Interviewer: The target is the Escherichia coli repressor of the division inhibition gene dicB. Our antibody Fv starts on a site made of an early helix, a middle stretch and the C-terminal tail.

Target: MLKTDALLYFGSKTKLAQAAGIRLASLYSWKGDLVPEGRAMRLQEASGGELQYDPKVYDEYRKTKRAGRLNNENHS

Starting Fv: VH: EVQLVQSGAEVKKPGSSVKVSCKASGYNIDVFKLHWVRQAPGQGLEWIGEIRAYSGSTKYNQKFKDRATLTVDKSTSTAYMELSSLRSEDTAVYYCARQRTVSYYYGMGVWGQGTLVTVSS VL: DIQMTQSPSSVSASVGDRVTITCKASQSISDYLAWYQQKPGKSPKLLIYKGNNLQSGVPSRFSDSGSGTDFTLTISSLQPEDFATYFCQQTLSLPATFGGGTKVEIK

Co-folded model of the target and the binder:
């Protein structure tokens, strides 16, 4: 789950933080291109399934350390 | 309700261009990628390309890269597919389709009704 | 590019029959597969996506099995409204590629 896709879906950082169940200040600590894996299921539920958590995306990200390439080139 | 409504059927001569419209409603067009897919009479489905309206970012099937142009007018929530240098083998029904989710991995959940483009001499 | 090979090209069946349609990918696509139903003069309709997930409103008689390269769509008891053409699509990578289709016809 790309941070940019989640931000675009919810429309603002405030709305994204609310959907993830965190304070806005905590959102600014998010590193890399992916939503933290521990928050992805909550965002899936908050989006009615229109954002999807896929564990394979996170497994591959940890393997390659090129999350932006993984999400854009493998698509989806 | 999420809907994709396409422009009407067109009859074109070889060598001309066609521009098919796809008006999106019931969702924010910026959030989801739109795909264009065609189907020749009695044939299977062939992907033309995709566009994300927010960025204008496009990706094309290599077969169509030099002839197809995908655009979006955000003010009208309308996507366009233009195909140039038309040939008789371009006769097909052209569909716009939205991904089921923000991710491509989950298929194309919403389809336009299709636009028949007939290319005849 | 990932090629999708679908078989059979057509099947003749009666209401109540079990129908199976196969789809083979030219390389492993894990479980990144979708199935579509298309009736004459209509656009495709998503039936099943990634890992045998039914789209909302799709009857439970539709199921997918397989992983890797070989996948099977099953209609456990064919209904009159199921006479249509069915397509698979790999959803792993671009370009999007589809199977050639399977027409399910009344016997």
């Amino acid at each position: 789950m790309l941070k940019t896709d989640a931000l675009l879906y919810f429309g603002s950082k405030t709305k994204l933080a609310q959907a993830a169940g965190i304070r806005l200040a905590s959102l600014y600590s998010w590193k890399g291109d992916l939503v933290p894996e521990g928050r992805a299921m909550r965002l899936q539920e908050a989006s009615g399934g229109e954002l999807q958590y896929d564990p394979k995306v996170y497994d591959e990200y940890r393997k390659t350390k090129r999350a932006g390439r993984l999400n854009n080139e493998n698509h989806s | 309700e999420v809907q994709l409504v396409q422009s009407g059927a067109e009859v074109k001569k070889p060598g001309s261009s066609v521009k098919v419209s796809c008006k999106a409603s019931g969702y924010n067009i910026d959030v989801f990628k739109l795909h264009w897919v065609r189907q020749a009479p009695g044939q299977g489905l062939e992907w033309i390309g995709e566009i994300r309206a927010y960025s204008g970012s496009t990706k094309y099937n290599q077969k169509f890269k030099d002839r197809a142009t995908l655009t979006v007018d955000k003010s009208t929530s309308t996507a366009y597919m233009e195909l140039s240098s038309l040939r008789s083998e371009d006769t097909a029904v052209y569909y716009c389709a939205r991904q089921r989710t923000v991710s491509y991995y989950y298929g194309m959940g919403v389809w336009g009704q299709g636009t028949l483009v007939t290319v005849s001499s | 590019d990932i090629q999708m090979t679908q078989s059979p090209s057509s099947v003749s069946a009666s209401v109540g029959d079990r129908v199976t349609i196969t789809c083979k990918a030219s390389q492993s696509i894990s479980d990144y597969l979708a199935w579509y139903q298309q009736k004459p003069g209509k656009s495709p309709k998503l039936l099943i996506y990634k890992g045998n997930n039914l789209q909302s409103g799709v009857p439970s008689r539709f199921s997918d099995s397989g992983s890797g390269t070989d996948f099977t769509l099953t209609i456990s008891s064919l209904q009159p409204e199921d006479f249509a053409t069915y397509f698979c699509q790999q959803t792993l990578s671009l370009p999007a590629t589809f199977g050639g289709g399977t027409k399910v016809e009344i016997k």

Numbering runs sequentially along each chain. H: and L: mark the antibody's heavy and light chains, and target residues have no prefix.

Designer: Every structure and every verdict on binding here comes from computation, not measurement.

Interviewer: H:R98, at the base of CDR-H3, forms a salt bridge with E50. Is H:R98A a stronger binder than the starting design?

Designer: No, it is predicted to be far weaker. No reliable pose emerges, probably because alanine can neither reach E50 nor balance its charge.

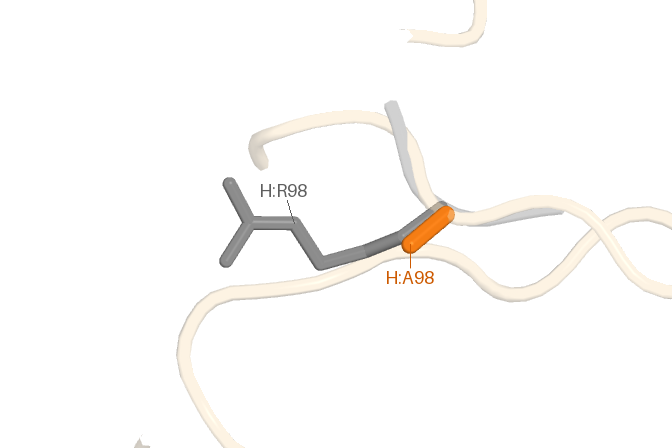
H:R98A, with the old binder overlaid on the new pose; close-ups show old side chains in gray, new ones in orange and any nearby target residues in blue. Here and below, any dashes link polar atoms that lie close in one sampled model; the text follows the consensus of the predictions, so the two can differ.

Interviewer: H:D30 in CDR-H1 grazes L8, and H:Y105 in CDR-H3 rests against V57 and S76. Should H:D30N + H:Y105P bind worse?

Designer: No, it is expected to bind about as well, so the starting design stays. Asparagine still grazes L8, while proline has no lasting contact. The pose shifts, and new contacts, including a hydrogen bond from H:R100 to Q52, may compensate.

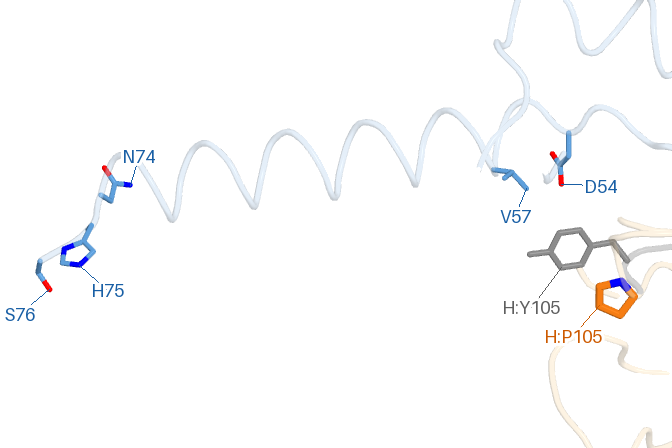
H:Y105P with target residues D54, V57 and N74 to S76.

Interviewer: H:T101 in CDR-H3 lies against E50 and Q52. Rank H:T101H + H:Y105G, which also removes that tyrosine, against the start.

Designer: The start is predicted to bind far more strongly. The mutant has no convincing pose. Histidine may crowd the site, or glycine loosen the loop, but neither swap is isolated.

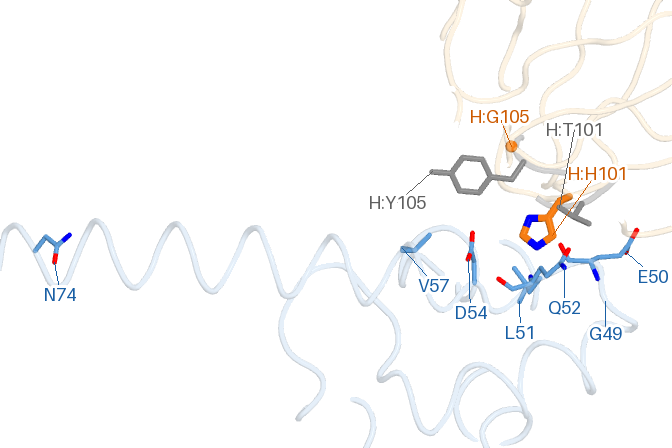
H:T101H + H:Y105G with target residues including E50, Q52 and V57.

Interviewer: H:S103 in CDR-H3 has no consistent contact. Can H:S103T be regarded as beneficial?

Designer: No, it is predicted to be inconsequential, and isn't kept. In a shifted pose, threonine touches M1, D5 and L51, so added contact need not mean improvement.

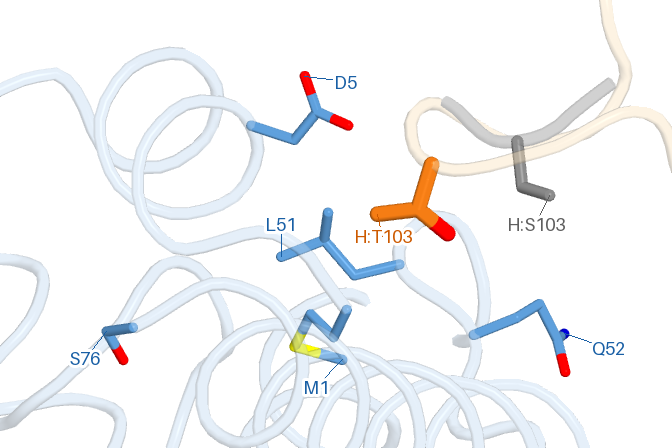
H:S103T with target residues including M1, D5 and L51.

Interviewer: L:S30 in CDR-L1 hydrogen-bonds to K56. Would you call L:S30Q stronger or weaker?

Designer: Slightly stronger in the prediction, making it the best design so far. Glutamine holds no steady contact itself. The benefit may come from the shifted pose, where H:S103 bonds to D5 and H:Y104 meets Q52, although L:Y32 loses its bond to D54.

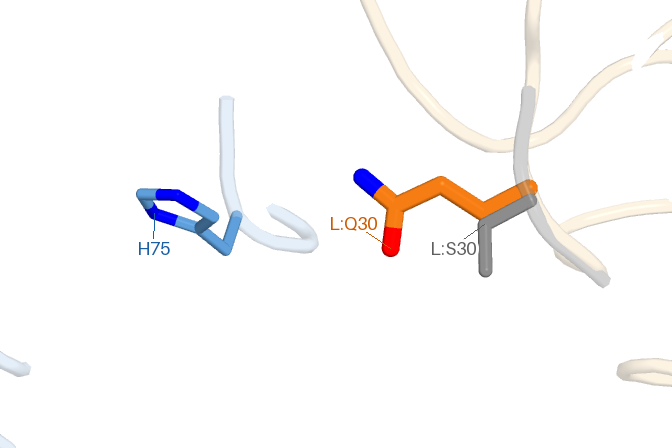
L:S30Q with target H75, the old binder overlaid on the new pose.

Interviewer: In that design's CDR-H3, H:R100 bonds to the G49 backbone. H:V102 nestles against D5 and L51 and shares a backbone hydrogen bond with E50. Is H:R100H + H:V102Y stronger?

Designer: No, it is computed to be far weaker, with no dependable pose. Tyrosine may be too bulky, or histidine too short to reach G49.

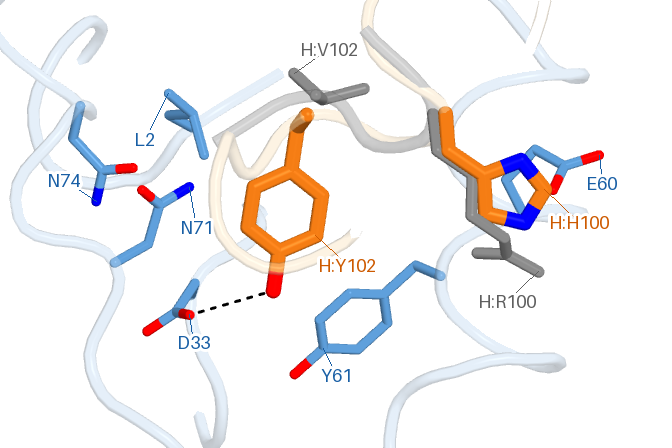
H:R100H + H:V102Y with target residues including L2, Y61 and N74, the old binder overlaid on the new pose.

Interviewer: H:V102K + L:Q30S replaces the same valine and returns the noncontacting glutamine to serine. Should it bind worse than the best design so far?

Designer: Yes, far worse by prediction, and it finds no clear pose. Since the light-chain swap alone makes only a slight difference, I suspect lysine, which is long and charged for a spot beside L51.

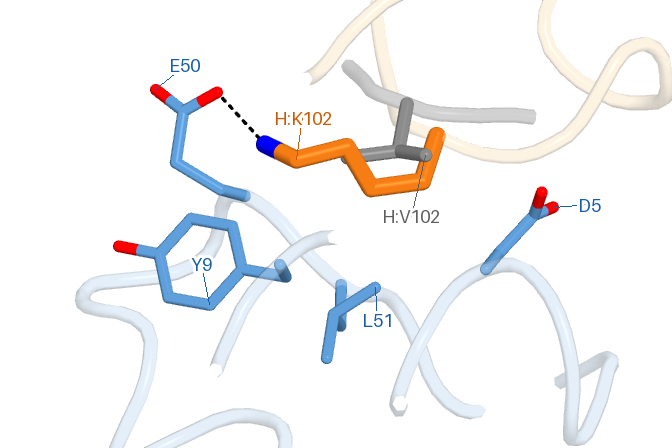
H:V102K with target residues D5, Y9, E50 and L51.

Interviewer: H:S55 in CDR-H2 has no stable contact. How does H:S55N rank against the best design so far?

Designer: They look equivalent in the model, so serine stays. Asparagine finds no partner either, and new contacts elsewhere, with N72 and E73, bring no evident benefit.

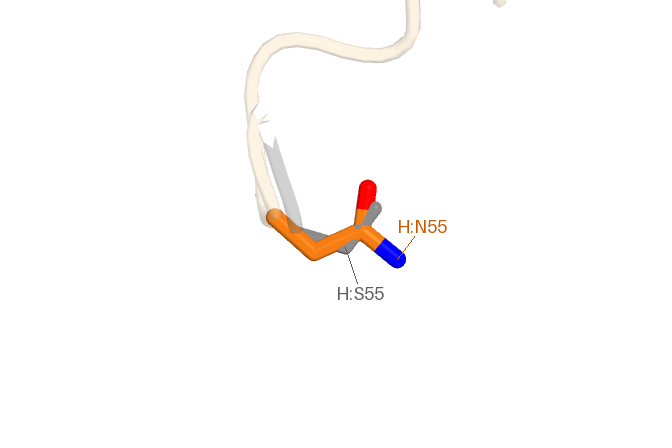
H:S55N, with no target residue close enough to draw.

Interviewer: H:Y54 in CDR-H2 leans on L8. Is H:Y54R beneficial?

Designer: No, it is predicted to be detrimental. Arginine still touches L8, but H:R52 loses its salt bridge with D5. A second positive charge so near may unsettle that pairing.

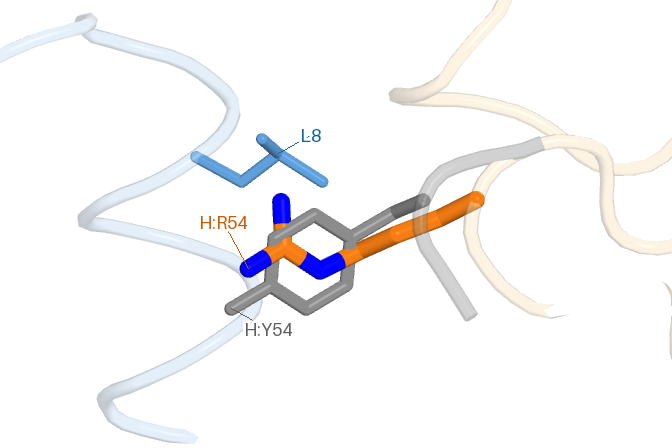
H:Y54R with target L8.

Interviewer: Back at the salt bridge with E50, would H:R98K make a stronger or weaker binder?

Designer: Weaker, the prediction says. Lysine keeps the bridge, so charge alone seems insufficient, and arginine's reach and forked end may matter. H:K33 and H:R52 also end up near the like-charged R69.

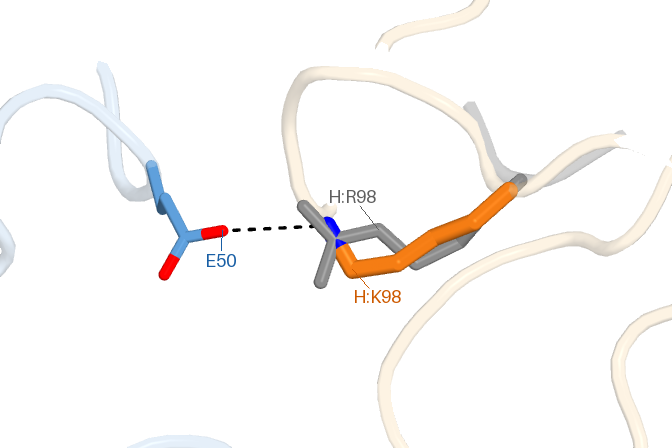
H:R98K with target E50.

Interviewer: H:R98H + H:Y106D changes that bridging arginine and a CDR-H3 tyrosine lying against Q52. Is it stronger?

Designer: No, it is modelled as far weaker, without a trustworthy pose. Mostly neutral histidine and an added acid both plausibly suit the region around E50 poorly.

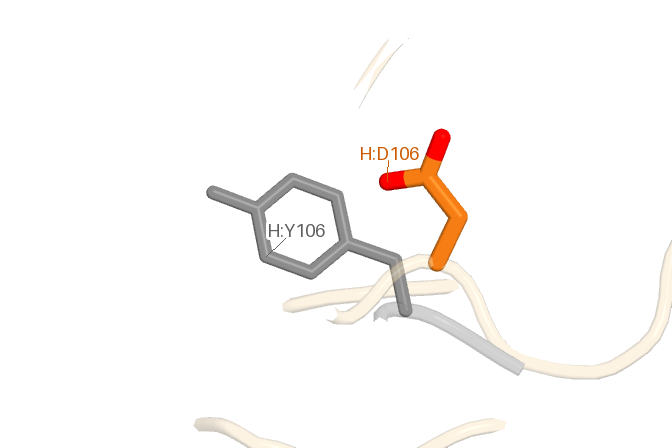
H:Y106D, the old binder overlaid on the new pose, with no target residue in drawing range.

Interviewer: Should H:V102M, replacing the valine beside D5 and L51, bind worse?

Designer: Yes, it is expected to. Methionine keeps valine's contacts and also reaches L8 and Y9, but the pose shifts and H:S103 loses its bond to D5. The longer side chain may push the loop out of place.

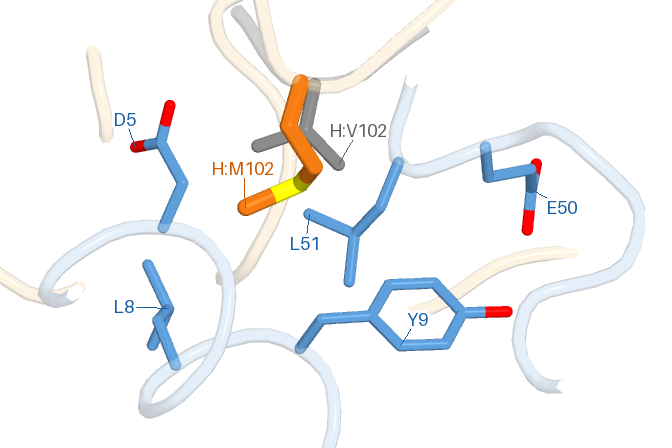
H:V102M with target residues D5, L8, Y9, E50 and L51.

Interviewer: H:Y54W enlarges the ring resting on L8. Which binds more strongly, this mutant or the best design so far?

Designer: The best design so far, by prediction. Tryptophan still meets L8, while H:T101 loses contact with E50 and other residues pick up the tail. The contacts don't clearly explain the drop.

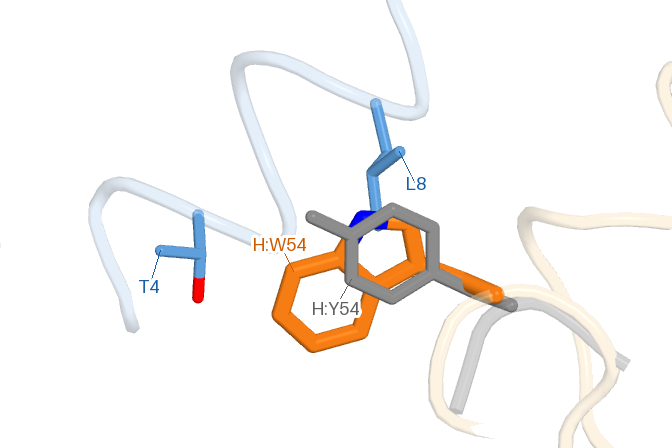
H:Y54W with target residues T4 and L8.

Interviewer: H:R100 bonds to the G49 backbone, and H:Y104 in CDR-H3 covers Q52, D54 and V57. Can H:R100L + H:Y104R be considered beneficial?

Designer: No, it is computed to be detrimental. Leucine only brushes E50, and arginine hardly reaches E73. The pose shifts and H:S103 lets go of D5. Losing either the G49 bond or the aromatic packing could contribute.

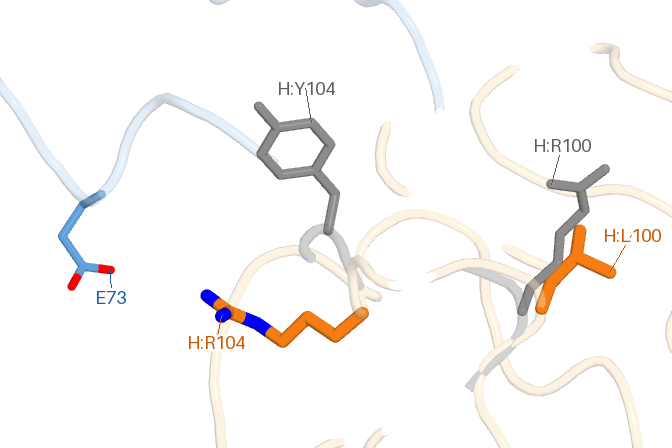
H:R100L + H:Y104R with target E73, the old binder overlaid on the new pose.

Interviewer: H:V102A trims the side chain touching D5 and L51. Stronger or weaker?

Designer: Far weaker in the prediction, with no settled pose. Alanine could still make the backbone bond to E50, so valine's branched side chain is probably what seats the loop.

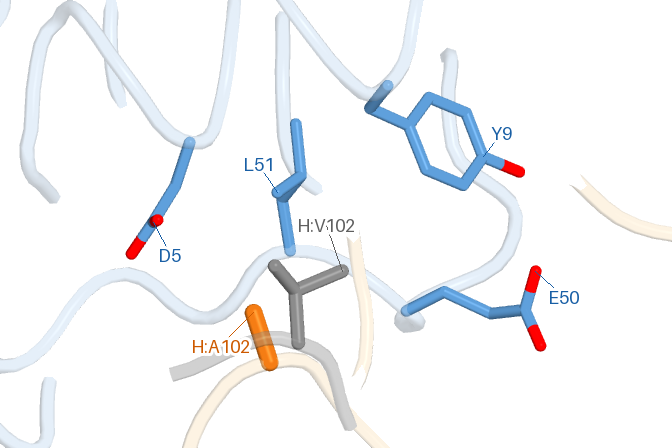
H:V102A with target residues D5, Y9, E50 and L51.

Interviewer: H:K33 in CDR-H1 just grazes E73 in the best design so far. Is H:K33Y stronger?

Designer: Yes, it is predicted to be stronger, and is carried forward with L:S30Q. The pose shifts, but tyrosine has no persistent target contact, so the contacts leave this gain unexplained.

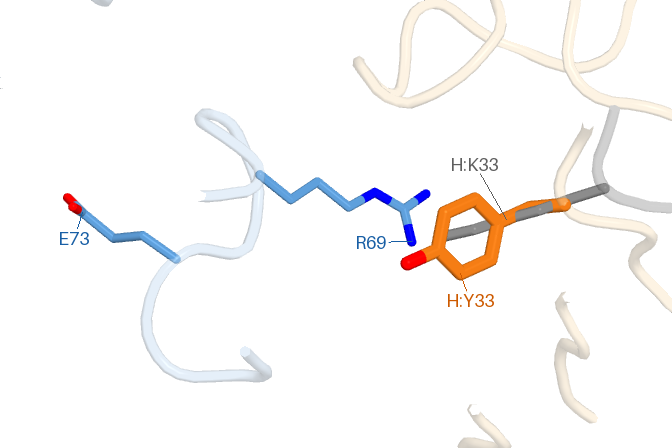
H:K33Y with target residues R69 and E73.

Interviewer: Here H:S103 bonds to D5, while H:Y104 bonds to the M1 backbone and covers Q52, D54 and V57. Should H:S103R + H:Y104G bind worse?

Designer: No, it is predicted to bind better, and both swaps are kept. Arginine forms a salt bridge with D5, touches L2 and bonds to the backbones of N72 and E73. Glycine's backbone hydrogen-bonds to N74, as do H:Y33 and H:E50 in the shifted pose. Arginine may link helix and tail while glycine makes room, but neither can be credited alone.

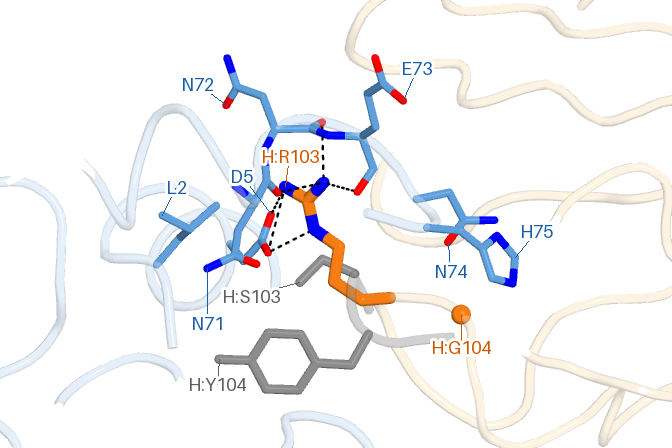
H:S103R + H:Y104G with target residues L2, D5 and N71 to H75.

Interviewer: Which design is best overall?

Designer: The one carrying L:S30Q + H:K33Y + H:S103R + H:Y104G. It is predicted to bind far better than the start, though confidence in its interface is moderate.

Final Fv: VH: EVQLVQSGAEVKKPGSSVKVSCKASGYNIDVFYLHWVRQAPGQGLEWIGEIRAYSGSTKYNQKFKDRATLTVDKSTSTAYMELSSLRSEDTAVYYCARQRTVRGYYGMGVWGQGTLVTVSS VL: DIQMTQSPSSVSASVGDRVTITCKASQSIQDYLAWYQQKPGKSPKLLIYKGNNLQSGVPSRFSDSGSGTDFTLTISSLQPEDFATYFCQQTLSLPATFGGGTKVEIK

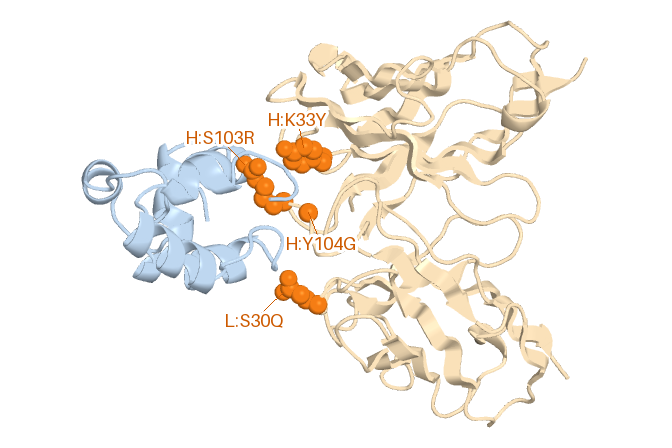
The final complex, with the target pale blue, the binder pale orange and side chains that differ from the start as orange spheres.

Interviewer: What does this target want from a binder?

Designer: The predictions favor an interface carried by the heavy chain, with positive side chains meeting the target's acids: H:R98 at E50, H:R52 and H:R103 at D5, and H:K59 at E73. They favor compact, branched H:V102 against D5, Y9 and L51, and H:Y54 against L8. At the tail, they favor H:R103 and H:G104 together, with H:Y33 and H:E50 offering hydrogen bonds to N74.

They argue against replacing H:R98, even with lysine, against shrinking or lengthening H:V102, and against arginine or tryptophan in place of H:Y54. At those positions, fit appears to matter more than added bulk or contact.